Researcher: The target is a HEAT repeat-containing protein from Glycomyces harbinensis: MGLMQSGDPQNQEEGFANLLSLAGENIAALVEEFGAEDRDLGLRRWLLELIASAKTAGAIPILKEQLASSDEMLRYWARHGLEILDTKQSRTIL

The starting nanobody, numbered sequentially rather than by an antibody scheme, is: QVQLQESGGGLVQAGGSLRLSCAASGSISSKNRMGWYRQAPGKQREFVAISILGYKNYAGSVKGRFTISRDNAKNTVYLQMNSLEPEDTAVYYCNVRVRGRNYWGQGTQVTVSA

A model of the two together, with the target as the first chain:
Amino acid sequence: MGLMQSGDPQNQEEGFANLLSLAGENIAALVEEFGAEDRDLGLRRWLLELIASAKTAGAIPILKEQLASSDEMLRYWARHGLEILDTKQSRTIL
Amino acid sequence: QVQLQESGGGLVQAGGSLRLSCAASGSISSKNRMGWYRQAPGKQREFVAISILGYKNYAGSVKGRFTISRDNAKNTVYLQMNSLEPEDTAVYYCNVRVRGRNYWGQGTQVTVSA
């Protein structure tokens, strides 16, 4: 059995690396959490940023929906995610 | 169903530290959001920290002082609380979301004395 972690939290750099490797395959979980978070705008903005950064077609429906959001930052992440995805479908939406 | 058990609360002086633990029963993976919320007397329950898929996010009032960590093999989430202030006094609740349902622990009291 290897050494147990001392309980020190993982820093954001490690989480970021795992994000890039996992988010594209786990987009449905992120989209579900975004849809369920209806009370904390900061968390909604953060979740949509993660979704937009995944660069996966699975994000397109929620990004398209959020182009019409009343919140400026949600609109920003929606547009950004569609732009970096750069597929035929995403280009048609924009 | 999912059952959650918090531990590690208690009384501590301002400037001190505590580590909360929350063990979950049932089938939980990194795709399930786990986190901590707190409720002070007379206030609504508020977000403290969450973890999903290795991502972590914190309430502004606790950034730099609190750290969430997670052991998915043990279905356990932790909250390391440093530089505690009297304003951190609250009941701390563990939360997990599974298939659109929220599951909550019974809470653990944290009291920070001046």

Modeller: All structures and binding effects here are computed predictions, and none is measured.

Researcher: In the binder, Ile52 in CDR2 rests against the target's Leu30, Glu33 and Trp46, while Arg97 in CDR3 forms a salt bridge with Glu33. Would isoleucine 52 to serine with arginine 97 to lysine tighten or loosen the grip?

Modeller: Loosen it greatly, by prediction, with no reliable pose. Serine probably leaves a hydrophobic patch uncovered, and lysine offers fewer hydrogen bonds than arginine.

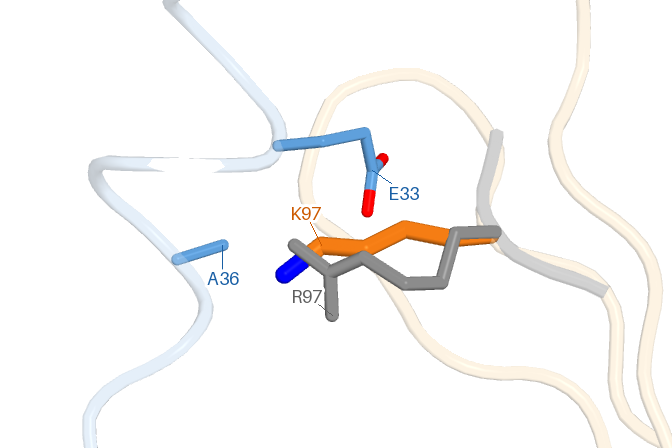
Arginine 97 to lysine, overlaid on the earlier pose, with the old side chain gray, the new orange, and target Glu33 and Ala36 blue. Throughout, dashed lines are the polar contacts of just the one model drawn; some don't hold up in repeat predictions, and the text doesn't count them.

Researcher: Rate glycine 54 to glutamine with tyrosine 55 to serine. Gly54 has no stable contact; Tyr55 touches target Leu19, Trp46 and Leu50 and hydrogen-bonds to Leu19's backbone.

Modeller: Very harmful, most likely. The binder cannot be placed with confidence. Serine may be too short for that patch, or the loop may need glycine's flexibility.

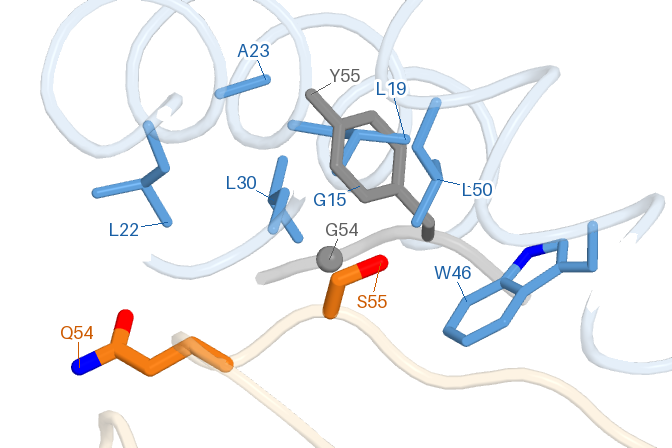
Tyrosine 55 to serine and glycine 54 to glutamine, with target Leu19, Trp46 and Leu50.

Researcher: Could isoleucine 52 to tryptophan with lysine 56 to tyrosine give a tighter hold? Ile52 sits against target Leu30, Glu33 and Trp46, which Lys56 only grazes.

Modeller: No, a much looser hold is predicted, without a dependable pose. Tryptophan may be too bulky there, and losing lysine removes positive charge near an acidic target.

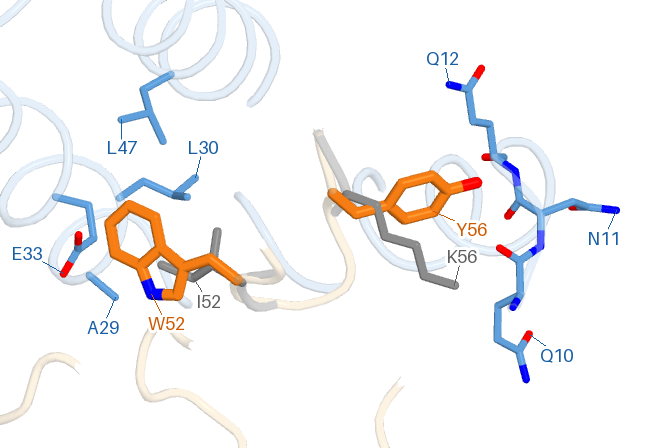
Isoleucine 52 to tryptophan and lysine 56 to tyrosine, overlaid on the earlier pose near target Leu30 and Glu33.

Researcher: Arg33 in CDR1 forms salt bridges with target Glu33 and Glu37. Would arginine 33 to histidine disrupt binding, alongside tyrosine 55 to methionine at the Leu19 contact?

Modeller: Yes, predicted binding is severely disrupted and the placement is uncertain. Histidine, shorter and mostly neutral, probably cannot sustain those bridges, and methionine lacks tyrosine's hydroxyl.

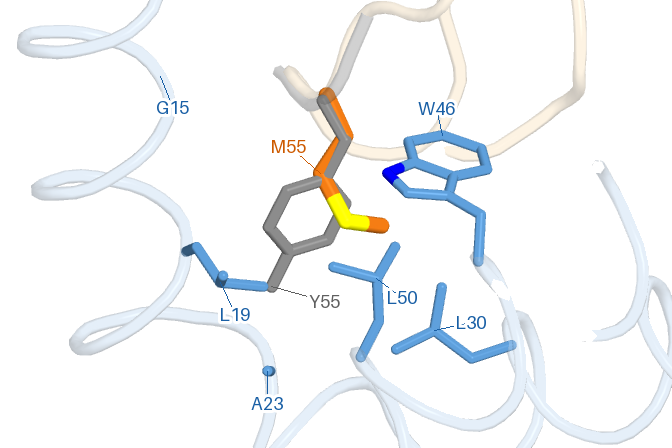
Tyrosine 55 to methionine, overlaid on the earlier pose near target Leu19, Trp46 and Leu50.

Researcher: Lys31 in CDR1 touches target Ala29 and hydrogen-bonds to Asn26. What does lysine 31 to arginine do to the grip, with tyrosine 55 to arginine beside target Trp46?

Modeller: It tightens the modelled grip, and this variant becomes the current lead. The pose shifts. Arg31 keeps lysine's contacts and adds a salt bridge to target Glu25. Arg55 gives up Leu19 but lies against Leu22, Trp46 and Leu50. Arginine can pack along an aromatic ring while carrying charge, which may help, though either change could explain the gain.

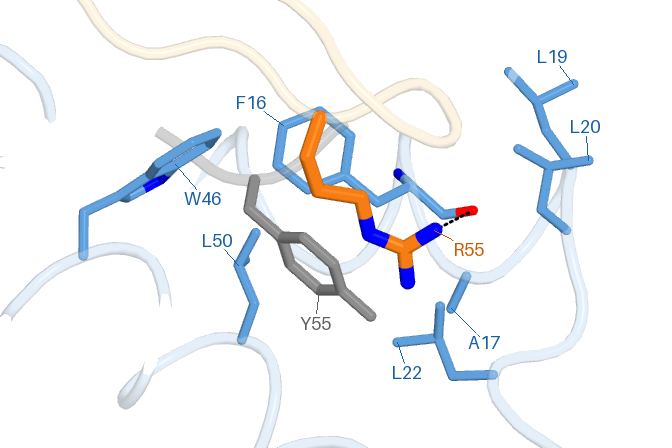
Tyrosine 55 to arginine, with target Leu19, Leu22, Trp46 and Leu50.

Researcher: How do you rate isoleucine 52 to alanine with glycine 100 to tyrosine? Ile52 covers target Leu30 and Trp46; Gly100 just brushes Glu32.

Modeller: Most likely very harmful, with no trustworthy pose. Alanine probably leaves a cavity, and tyrosine could strain CDR3.

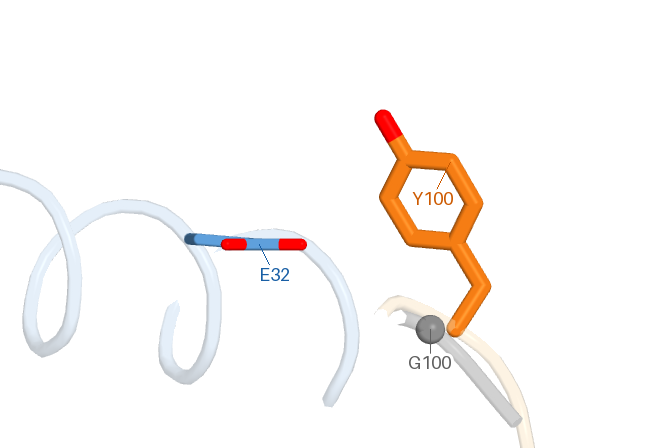
Glycine 100 to tyrosine, overlaid on the earlier pose near target Glu32.

Researcher: Could arginine 55 to tyrosine with valine 98 to isoleucine strengthen the hold? Arg55 meets target Leu22, Trp46 and Leu50; Val98 has no lasting contact.

Modeller: No, the predicted hold is looser. In a shifted pose, Tyr55 regains the backbone hydrogen bond to target Leu19 and touches Asn18, Trp46 and Leu50, while Ile98 stays unengaged. These contacts don't explain the loss; the missing charge might.

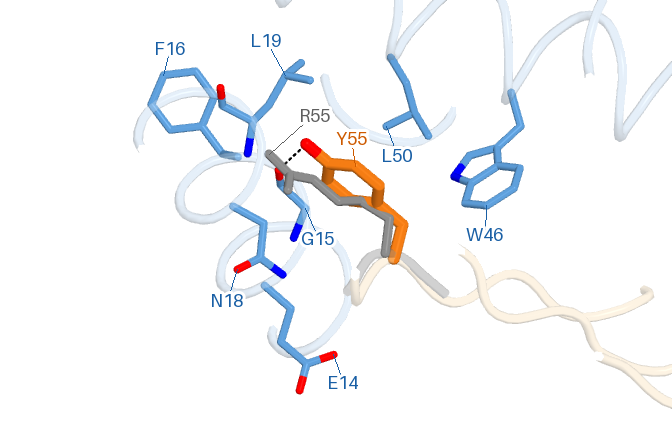
Arginine 55 to tyrosine, with target Asn18, Leu19, Trp46 and Leu50.

Researcher: Would arginine 55 to tyrosine disrupt binding when paired with asparagine 57 to aspartate? Both old residues touch target Trp46, and Asn57 also meets Leu43.

Modeller: Yes, severely in the prediction, and no credible pose emerges. The drop exceeds the previous variant's, suggesting that aspartate's charge suits this hydrophobic spot on an acidic target poorly.

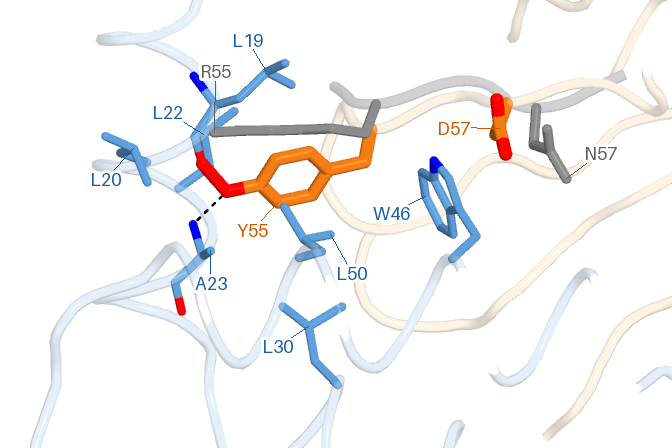
Arginine 55 to tyrosine and asparagine 57 to aspartate, with target Leu19, Trp46 and Leu50.

Researcher: Would asparagine 57 to arginine with tyrosine 58 to glycine tighten or loosen the grip? Asn57 touches target Leu43 and Trp46; Tyr58 has no consistent partner.

Modeller: Tighten it, by prediction, so both changes join the current lead. Arg57 keeps the same partners and Gly58 has none, so the contacts leave the gain unexplained. Longer packing, extra positive charge or a freer backbone could contribute.

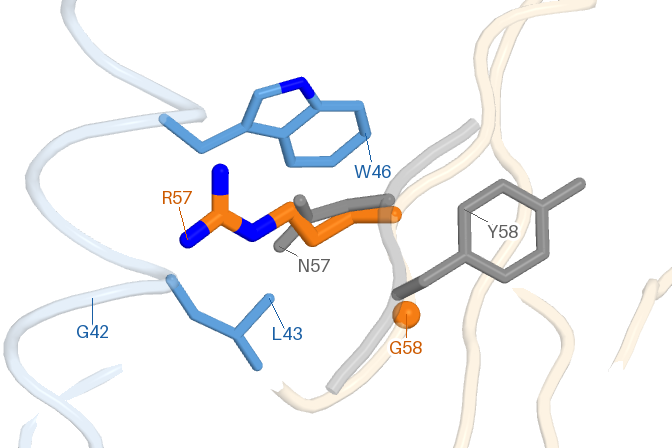
Asparagine 57 to arginine and tyrosine 58 to glycine, with target Gly42, Leu43 and Trp46.

Researcher: Rate isoleucine 50 to methionine with arginine 97 to phenylalanine. Ile50 presses on target Leu43 and Trp46, and Arg97 pairs with Glu33.

Modeller: Very harmful, most likely, and the pose is unresolved. Phenylalanine cannot form a salt bridge, and flexible methionine may fit less snugly than branched isoleucine.

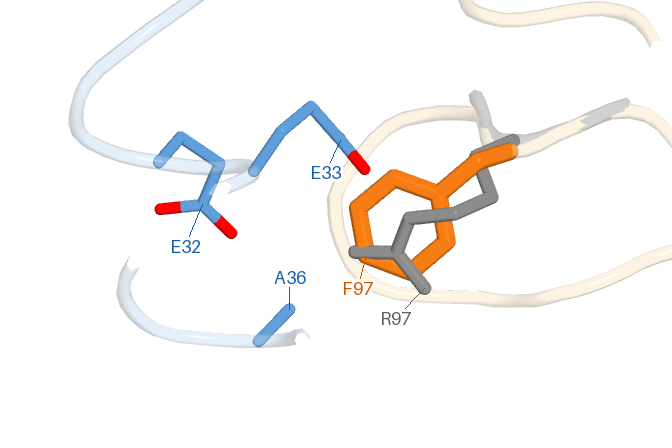
Arginine 97 to phenylalanine, overlaid on the earlier pose near target Glu32, Glu33 and Ala36.

Researcher: Could arginine 57 to glycine with arginine 97 to tyrosine give a tighter hold? The first arginine touches target Leu43 and Trp46, the second Glu33.

Modeller: No, the computed hold is far looser, with no settled placement. Packing, a salt bridge and positive charge are presumably lost together.

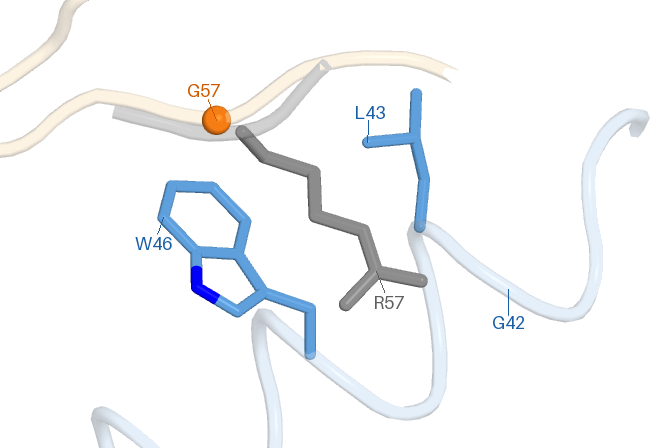
Arginine 57 to glycine, overlaid on the earlier pose near target Leu43 and Trp46.

Researcher: Would arginine 33 to lysine with leucine 53 to glycine disrupt binding? Arg33 bridges target Glu33 and Glu37, while Leu53 rests on Asn26 and Leu30.

Modeller: Yes, predicted binding suffers heavily, and no convincing pose remains. Lysine may not span both glutamates, and glycine has no side chain to cover Leu30.

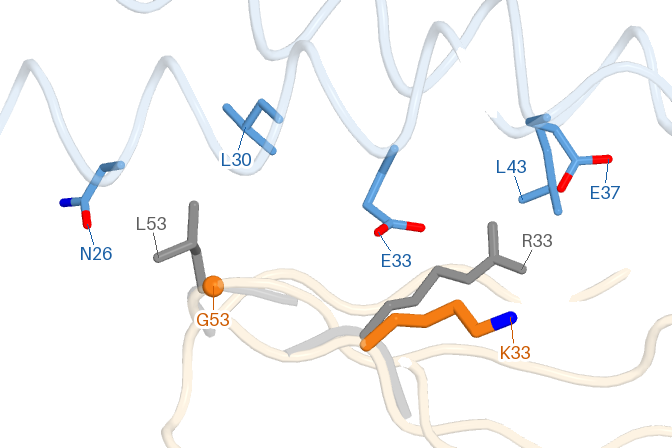
Arginine 33 to lysine and leucine 53 to glycine, overlaid on the earlier pose near target Leu30, Glu33 and Glu37.

Researcher: Arg31 pairs with target Glu25 and Asn26, and Arg55 now lies on Trp46 and Leu50. Would arginine 31 to leucine with arginine 55 to threonine tighten or loosen the grip?

Modeller: Loosen it sharply in the model, leaving the pose in doubt. Leucine cannot make those polar bonds, and threonine probably lacks the reach.

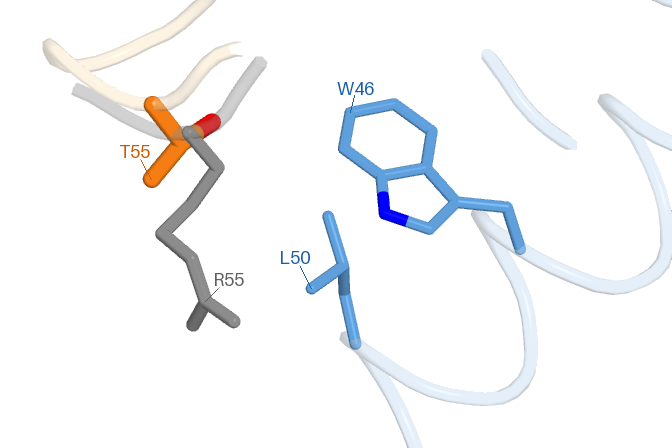
Arginine 55 to threonine, overlaid on the earlier pose near target Trp46 and Leu50.

Researcher: Rate arginine 55 to tyrosine with arginine 57 to glutamate. Both arginines touch target Trp46, with Arg55 also on Leu50 and Arg57 on Leu43.

Modeller: Most likely very harmful. The pose moves, and Tyr55 touches target Phe16, Leu19, Trp46 and Leu50. Glu57 keeps only Trp46, and the binder's Arg31 stops packing against Glu25. As with aspartate, negative charge at 57 looks unwelcome, though it is never changed alone.

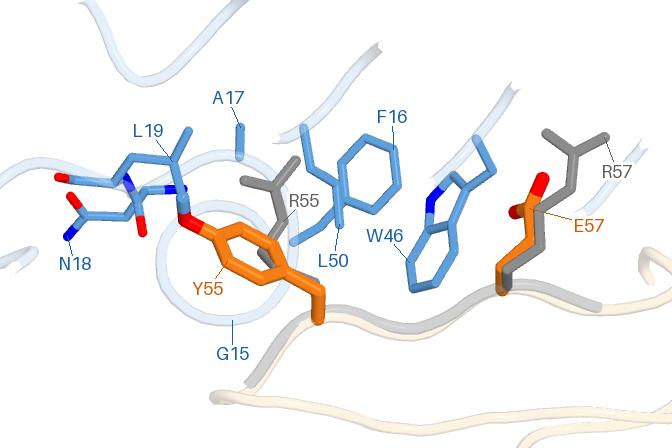
Arginine 55 to tyrosine and arginine 57 to glutamate, with the old binder overlaid on the new pose near target Phe16, Leu19 and Trp46.

Researcher: Could isoleucine 52 to valine with arginine 55 to leucine tighten the hold? Ile52 meets target Leu30, Glu33 and Trp46; Arg55 meets Trp46 and Leu50.

Modeller: No, a far looser hold is expected, with no reliable placement. Valine's missing carbon may leave a gap, and leucine lacks arginine's length and charge.

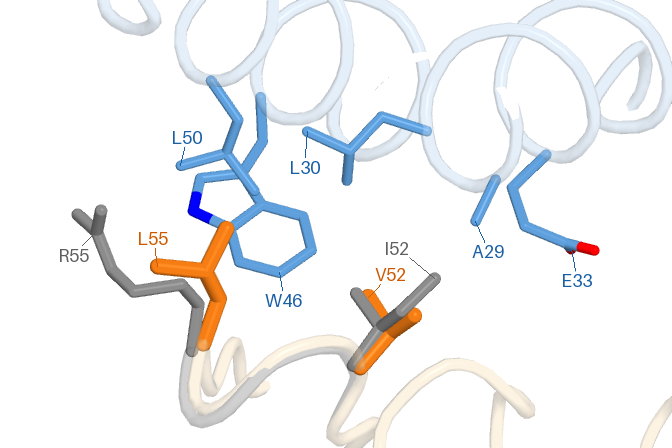
Arginine 55 to leucine and isoleucine 52 to valine, overlaid on the earlier pose near target Leu30, Trp46 and Leu50.

Researcher: Would arginine 31 to tyrosine with arginine 33 to lysine disrupt binding? Arg31 engages target Glu25, Asn26 and Ala29, and Arg33 bridges Glu33 and Glu37.

Modeller: Yes, modelled binding is strongly disrupted. Tyr31 touches target Asn26 and Ala29 but loses the hydrogen bond and the Glu25 salt bridge. Lys33 pairs only with Glu33. The binder's Arg97 gains contact with Glu32, while its Ile52 leaves Glu33. The lost polar bonds probably account for the drop.

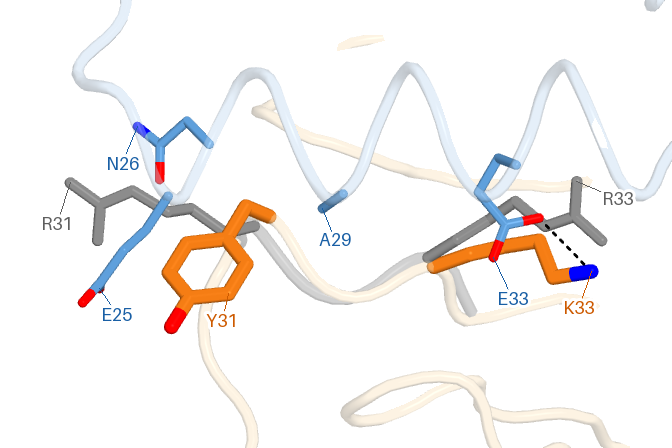
Arginine 31 to tyrosine and arginine 33 to lysine, with the old binder overlaid on the new pose near target Glu25, Asn26 and Glu33.

Researcher: Which design is best overall?

Modeller: The current lead, carrying Arg31, Arg55, Arg57 and Gly58. Its interface is confidently modelled, and its predicted binding is far better than the start's: QVQLQESGGGLVQAGGSLRLSCAASGSISSRNRMGWYRQAPGKQREFVAISILGRKRGAGSVKGRFTISRDNAKNTVYLQMNSLEPEDTAVYYCNVRVRGRNYWGQGTQVTVSA

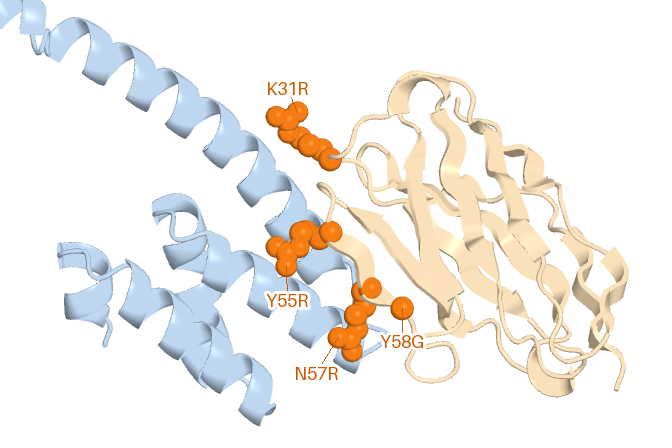
The final complex, with the target pale blue, the binder pale orange and the changed side chains as orange spheres.

Researcher: What does this target want from a binder?

Modeller: The predictions favor hydrophobic packing bordered by arginines. The binder's Ile50, Ile52 and Leu53, with the untested framework residue Phe47, cover the target's helical Leu30, Leu43 and Trp46. Binder Arg31 pairs with target Glu25, Arg33 with Glu33 and Glu37, and Arg97 with Glu33. At binder positions 55 and 57, long, positive side chains are favored against the surface around target Trp46.

The predictions argue against resizing the binder's Ile52, stripping Leu53, putting acids at 57, or replacing those arginines, even with lysine. Every variant pairs changes, so these preferences for individual positions remain inferences.